# Substitutions in an antibody Fv directed at ribosomal protein uS10

The target was uS10, a protein of the small ribosomal subunit from Rhodopirellula baltica. Its binding site comprised a helix, the following loop and neighbouring strands, offering both hydrophobic side chains and exposed backbone.

Target sequence: MSTGPSEVIRIRMEAYDHAVLDQSARDIVDTVKATASIVHGPIPLPTRIERYTVLSSPFVNKKARQQYEIRTHKRLVDIVQASAKTIEALNKLSLPAGVDIKIKASAR

Starting Fv: VH: QVQLVQSGAEVKKPGASVKVSCKAFGYTFTKYYIHWVRQAPGQGLEWVGWIRVNNGKTNYAQKFQGRVTMTRDTSISTAYMELSRLRSDDTAVYYCARSGMPFFILDIWGQGTMVTVSS VL: DIQMTQSPSSVSASVGDRVTIACRASESIGKLLNWYQQRPGKAPQLLIYAASLLKSGVPSRFSGSGSGTDFTLTINSLQPEDFATYYCQQSLRDELTFGGGTKLEIK

All structures and binding outcomes were predicted by computation, not measured experimentally. Binder residues carry the label VH or VL and are numbered sequentially along each chain; unlabelled residues belong to the target. Each variant was compared with its template, the best design so far, and substitutions were carried forward only where stated.

## VH Met101Gln

VH Met101, in CDR-H3, rested against Leu95. Replacing it with glutamine left predicted binding about the same. The pose shifted and glutamine only grazed the target, suggesting that the methionine contact was dispensable.

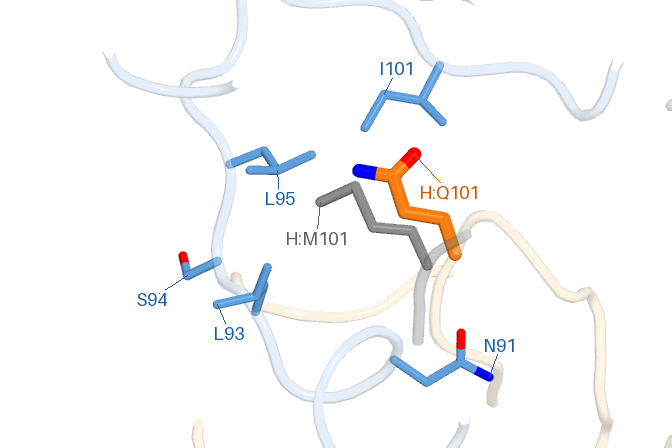
VH Met101Gln near Leu95 and Ile101, with the old side chain gray, the new one orange and target residues blue. Here and below, any dashes link polar atoms that lie close in one sampled model; the description keeps to bonds found in a majority of the models.

## VH Pro102Lys and VL Tyr49Lys/Leu92Phe

VH Pro102 touched Leu90, Ile101 and Ile103, VL Tyr49 hydrogen-bonded to Glu88, and VL Leu92 met Ala105. The variant brought no clear predicted change. VH Lys102 reached Ile28, VL Lys49 formed a salt bridge with Glu88, and VL Phe92 added Lys104. Packing lost elsewhere may have offset these contacts.

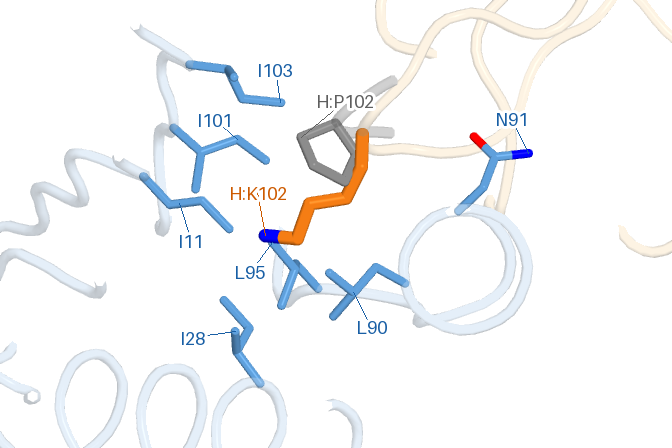
VH Pro102Lys near Ile28, Leu90 and Ile101.

## VH Arg52Val and VL Lys31Trp/Leu53Tyr

VH Arg52, in CDR-H2, hydrogen-bonded to the backbone of Leu95, Pro96 and Val99 and paired with Asp100. VL Lys31 grazed Ala82 and Ile87, and VL Leu53 touched Ala84. Predicted binding was weaker. Both aromatic replacements gained contacts in a shifted pose, but valine held nothing steadily, so release of the target loop probably outweighed them.

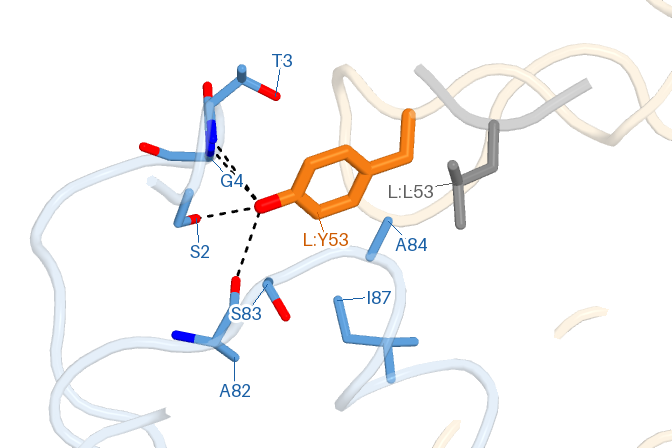
VL Leu53Tyr near Ser2, Thr3 and Ala84.

## VL Lys31Trp

Here only VL Lys31, lying loosely by Ala82 and Ile87, was replaced. The variant was predicted to bind much like the template. Tryptophan covered both residues and Ile9, while CDR-H3 contacts rearranged. It was therefore unlikely to have caused the preceding loss by itself.

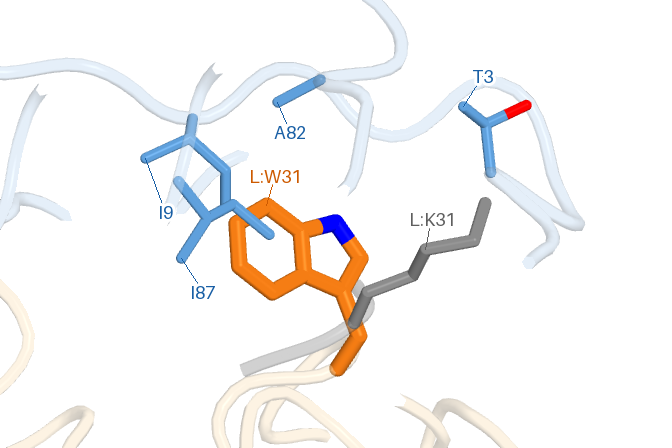
VL Lys31Trp near Ile9, Ala82 and Ile87.

## VH Arg52Val/Pro102Trp/Phe103Asn

This variant replaced the loop-binding VH Arg52, VH Pro102 beside Leu90, and VH Phe103, which contacted Ile9, Ile87, Leu90, Asn91 and Ile103. The predicted loss was large. No reliable pose emerged, so contacts could not explain it, although removing polar and hydrophobic anchors together was a plausible cause.

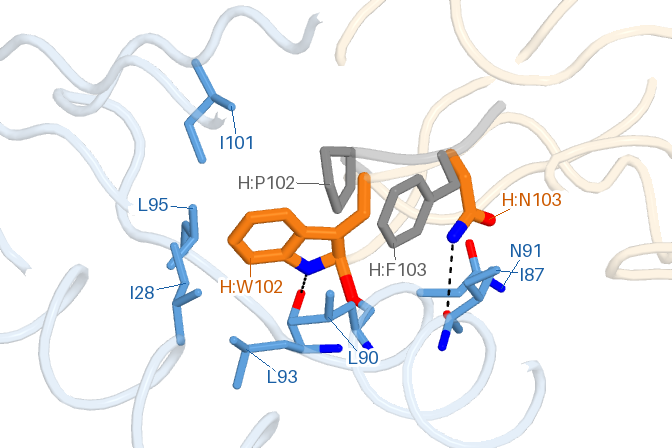
VH Pro102Trp/Phe103Asn with Ile87, Leu90 and Ile101.

## VH Asn54Met

VH Asn54 hydrogen-bonded to the Leu95 backbone and touched Ala97. Methionine was predicted to destabilize the complex. It kept the Ala97 contact, but its side chain could not donate the hydrogen bond, which probably contributed to the loss.

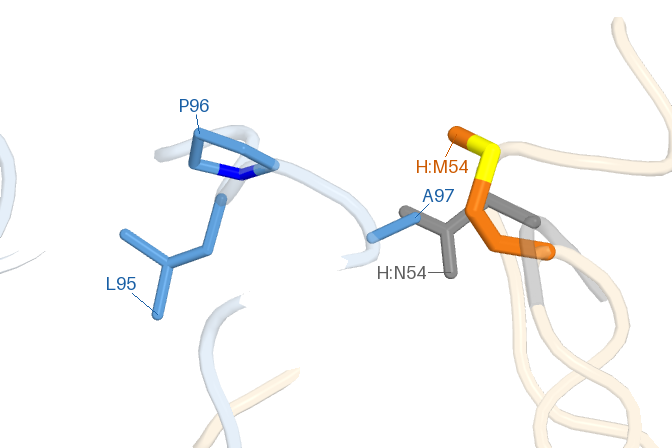
VH Asn54Met near Leu95, Pro96 and Ala97.

## VH Arg52Val/Met101Ser and VL Lys31His

VH Arg52 and VH Met101 both engaged the loop around Leu95, while VL Lys31 skimmed Ala82 and Ile87. The variant was predicted to bind far more weakly. Histidine bonded to the Ala82 backbone, but serine made only glancing contacts and valine no steady ones. A loosened hold on the loop was again the likely reason.

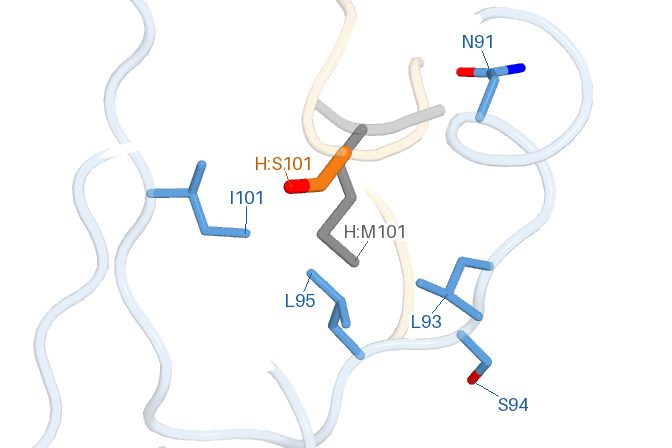
VH Met101Ser near Asn91, Leu93 and Leu95.

## VH Arg52Ile/Pro102Tyr and VL Arg93Ile

VH Arg52 held the loop, VH Pro102 lay against Leu90, Ile101 and Ile103, and VL Arg93 had no steady partner. Predicted binding was essentially unchanged. VH Ile52 lost the loop contacts, but tyrosine reached Ile28, Leu93 and Leu95 and bonded to the Ser94 backbone, perhaps compensating.

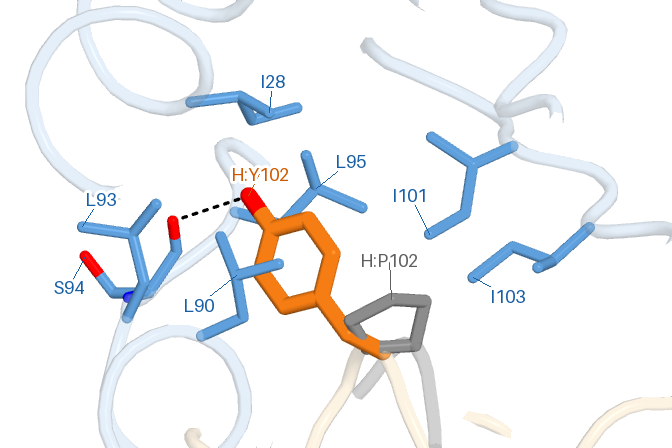
VH Pro102Tyr near Ile28, Ser94 and Leu95.

## VH Met101Ile

A branched side chain replaced VH Met101 beside Leu95. Neither a gain nor a loss was predicted. Isoleucine only brushed the helix and loop, again suggesting a tolerant position.

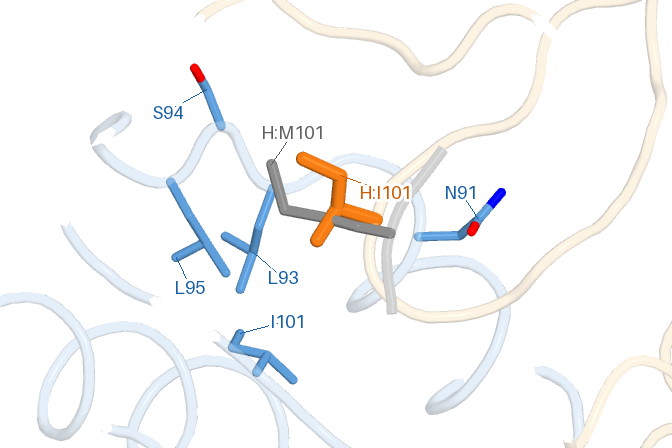
VH Met101Ile near Asn91, Leu93 and Leu95.

## VH Tyr33Met

VH Tyr33, in CDR-H1, made only marginal contact with Ile101. Its replacement produced a predicted loss. Methionine found no steady partner, the pose shifted, and CDR-H2 lost contacts with Leu95, Ala97 and Asp100. The ring may have served to position neighbouring binder residues.

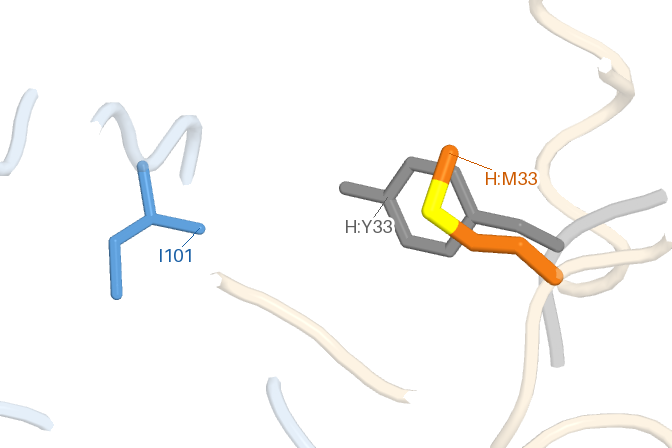
VH Tyr33Met near Ile101.

## VH Gly100His/Met101Ile and VL Arg93Ile

VH Gly100 grazed Asn91, VH Met101 touched Leu95, and VL Arg93 lacked a partner. The substitutions had little predicted effect. Histidine hydrogen-bonded to the Asn91 and Leu93 backbone, but VH Asn54 lost its bond to Leu95, suggesting an even exchange.

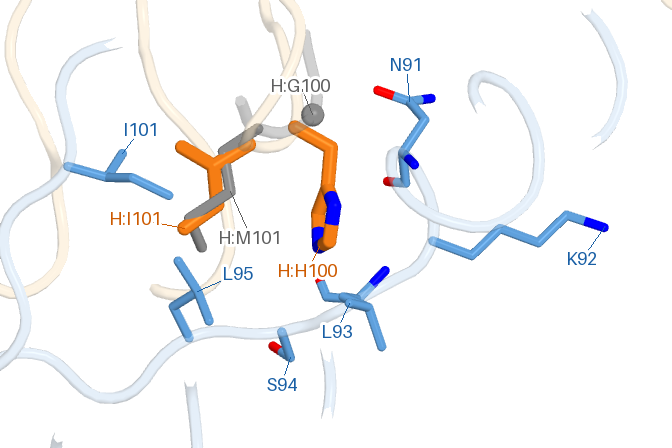
VH Gly100His/Met101Ile near Asn91, Leu93 and Leu95.

## VH Gly100Asn/Met101Gln and VL Lys31Ile/Asp94Ser

The same VH positions by Asn91 and Leu95 changed along with VL Lys31, near Ile87, and VL Asp94, which formed a salt bridge with Lys102. Predicted binding stayed level. Asparagine bonded to target backbone, and isoleucine lay against Ser83, Ala84 and Ile87. Losing the salt bridge and the VH Asn54 hydrogen bond may have cancelled any benefit.

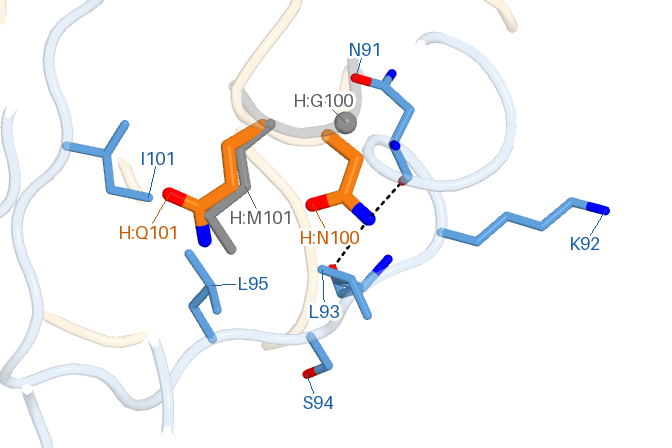
VH Gly100Asn/Met101Gln near Asn91, Leu93 and Leu95.

## VH Lys57Tyr and VL Gly30Asn/Ser91Val/Asp94Leu

VH Lys57 paired with Asp100 and VL Asp94 with Lys102; VL Gly30 grazed Glu7, and VL Ser91 had no steady contact. The complex was predicted to be about as stable as before. Both salt bridges disappeared, while asparagine bonded to the Val8 backbone and touched Ala105. These charge pairs thus appeared replaceable.

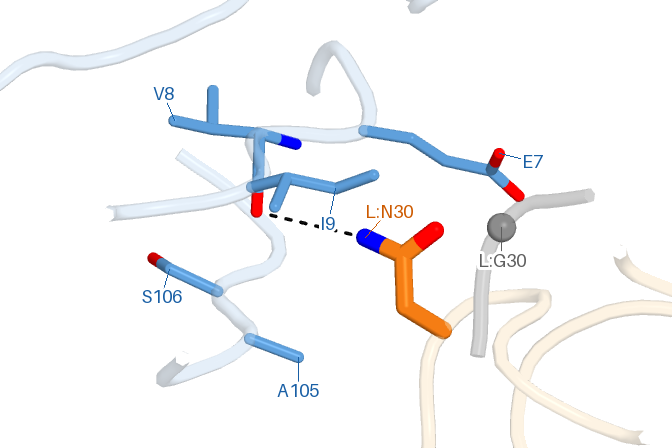
VL Gly30Asn near Glu7, Val8 and Ala105.

## VH Pro102Arg

Arginine replaced VH Pro102 against Leu90, Ile101 and Ile103. Predicted binding hardly changed. The new residue bonded to the Ile101 backbone but gave up Leu90, and placing a charge among hydrophobic side chains may have cost what the bond supplied.

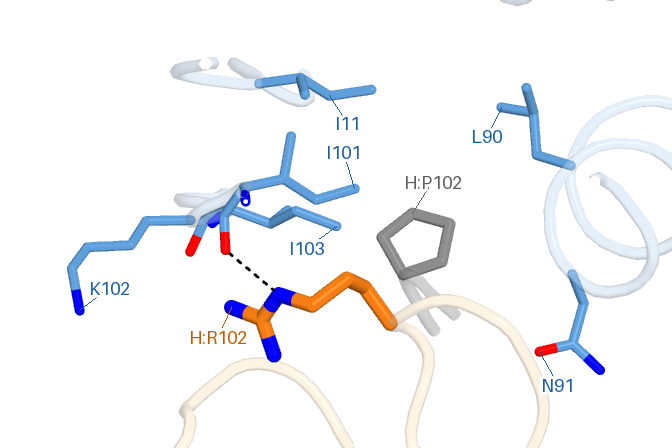
VH Pro102Arg near Leu90, Ile101 and Ile103.

## VH Pro102Met

Methionine was placed in the same hydrophobic patch in place of VH Pro102. It was predicted to stabilize the complex, and this variant became the template. Methionine retained Leu90 and Ile101, left Ile103, and reached Ile28 and Leu95. It probably filled the space between helix and strand without the cost of burying a charged lysine or arginine.

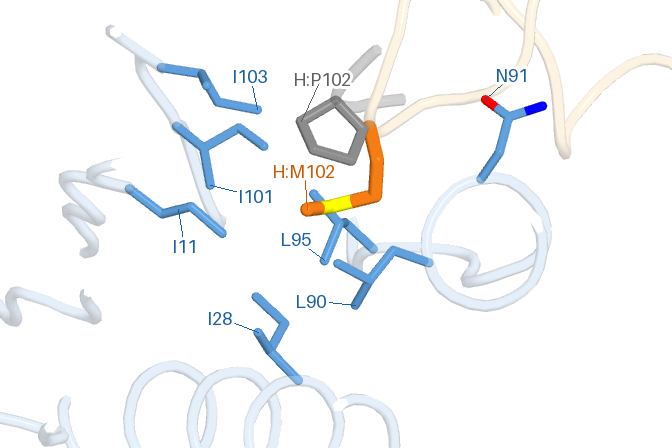
VH Pro102Met near Ile28, Leu90, Leu95 and Ile101.

## VH Met101Gln/Met102Ile and VL Gly30Val/Arg93Ile

In the new template, VH Met101 touched Ser94 and Leu95, VH Met102 occupied the hydrophobic patch, VL Gly30 grazed Glu7 and Ala105, and VL Arg93 met Ile101 and Ile103. Replacing them gave similar predicted binding. VH Ile102 kept most of the methionine's partners, and closer packing by valine may have balanced contacts lost at VL positions 49 and 93.

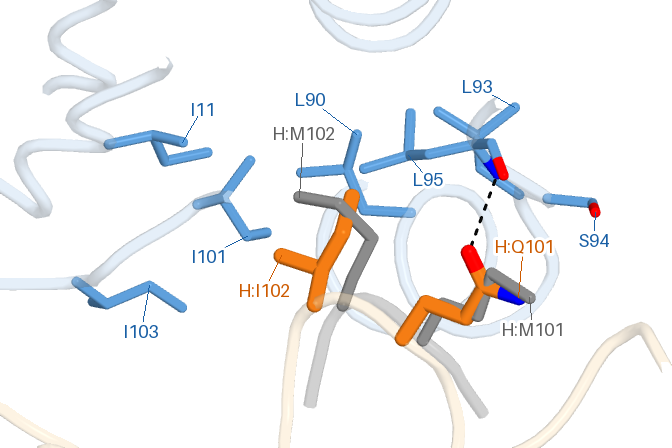
VH Met101Gln/Met102Ile near Leu90, Leu95 and Ile101.

## VH Thr28Ile and VL Gly30Val/Arg93Gln

VH Thr28 had no steady partner, VL Gly30 lay lightly by Glu7 and Ala105, and VL Arg93 touched Ile101 and Ile103. A slight predicted gain made this variant the template. Valine packed against Ile9, whereas neither other replacement engaged the target. That nonpolar contact may have helped, but it was not tested alone.

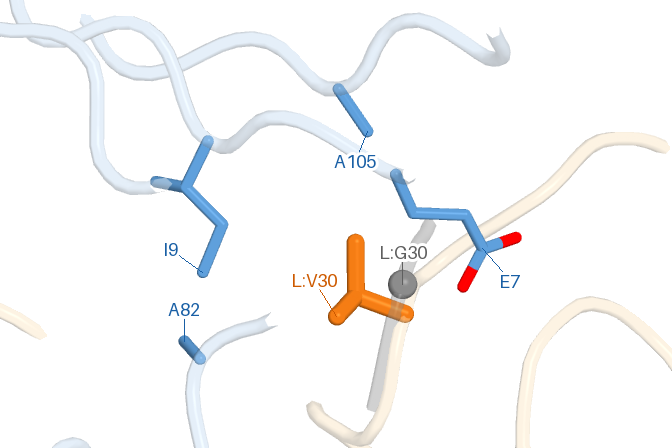
VL Gly30Val near Glu7, Ile9 and Ala105.

## VH Arg52Met/Gly100Gln/Met102Ile and VL Leu32Phe

VH Arg52 held the loop, VH Gly100 grazed Asn91, VH Met102 contacted Ile28, Leu90 and Ile101, and VL Leu32 touched Ile87. Predicted binding was far weaker. Glutamine, isoleucine and phenylalanine all found packing partners, but VH Met52 only skimmed Ala97 and Val99. The missing arginine bonds were a likely, though unisolated, cause.

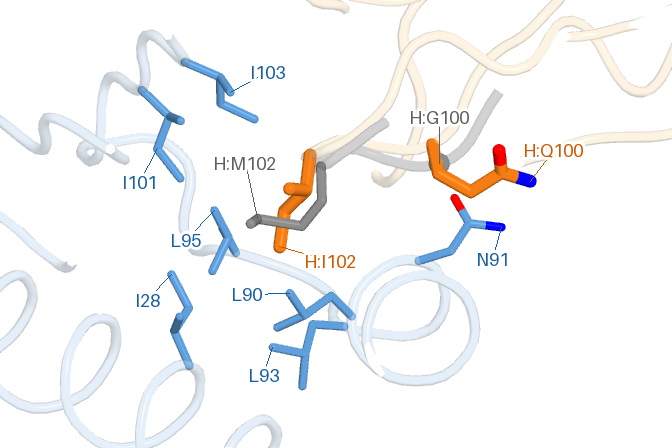
VH Gly100Gln/Met102Ile near Asn91, Leu93 and Leu95.

## VH Met102Ile and VL Lys31Leu/Ser91Gly/Glu95Pro

VH Met102 contacted Ile28, Leu90 and Ile101, and VL Lys31 brushed Ala82, Ala84 and Ile87; VL Ser91 and VL Glu95 had no steady partners. The variant was predicted to bind more tightly and became the template. Isoleucine met Leu90, Leu95 and Ile101, while leucine settled against Thr3, Ser83, Ala84 and Ile87. Better packing on the helix may have helped. Glycine and proline stayed off the target but could have reshaped CDR-L3, so no single substitution could be credited.

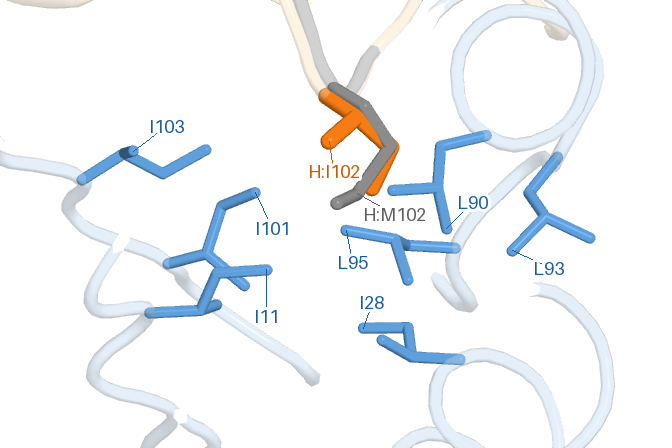
VH Met102Ile near Leu90, Leu95 and Ile101.

## The resulting design and its interface

The best design carried VH Thr28Ile/Pro102Ile and VL Gly30Val/Lys31Leu/Ser91Gly/Arg93Gln/Glu95Pro. It was predicted to bind far more tightly than the starting Fv, with a confidently modelled interface.

Final Fv: VH: QVQLVQSGAEVKKPGASVKVSCKAFGYIFTKYYIHWVRQAPGQGLEWVGWIRVNNGKTNYAQKFQGRVTMTRDTSISTAYMELSRLRSDDTAVYYCARSGMIFFILDIWGQGTMVTVSS VL: DIQMTQSPSSVSASVGDRVTIACRASESIVLLLNWYQQRPGKAPQLLIYAASLLKSGVPSRFSGSGSGTDFTLTINSLQPEDFATYYCQQGLQDPLTFGGGTKLEIK

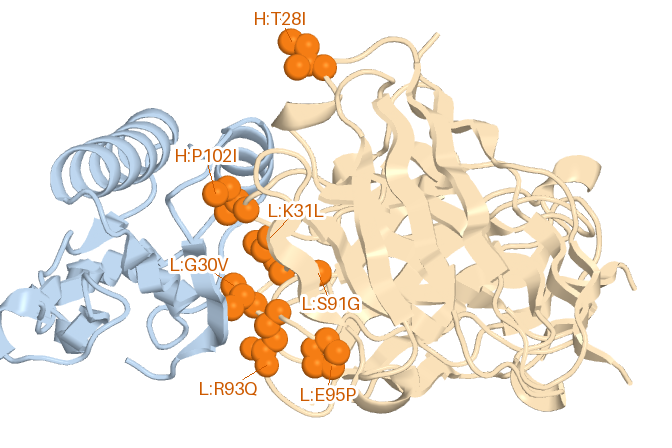
The final complex, with the target pale blue, the binder pale orange and substituted side chains as orange spheres.

The predictions favored hydrogen-bond donors facing the target loop: VH Arg52, which also paired with Asp100, and VH Asn54, accompanied by the untested VH Asn55. Across the helix and strands they favored nonpolar side chains, namely methionine or isoleucine at VH position 102 against Leu90, Leu95 and Ile101, beside the retained VH Phe103. Valine and leucine at VL positions 30 and 31 extended this surface over Ile9 and Ile87, although their support came only from combined substitutions.

VH position 101 tolerated several side chains, and the salt bridges of VH Lys57 and VL Asp94 appeared optional. Positive charge at VH position 102 and extra backbone bonds from VH position 100 brought no net predicted gain. The predictions argued against methionine in place of VH Tyr33 or VH Asn54, and above all against removing VH Arg52, a change that accompanied weaker predicted binding in every variant except the one with VH Tyr102.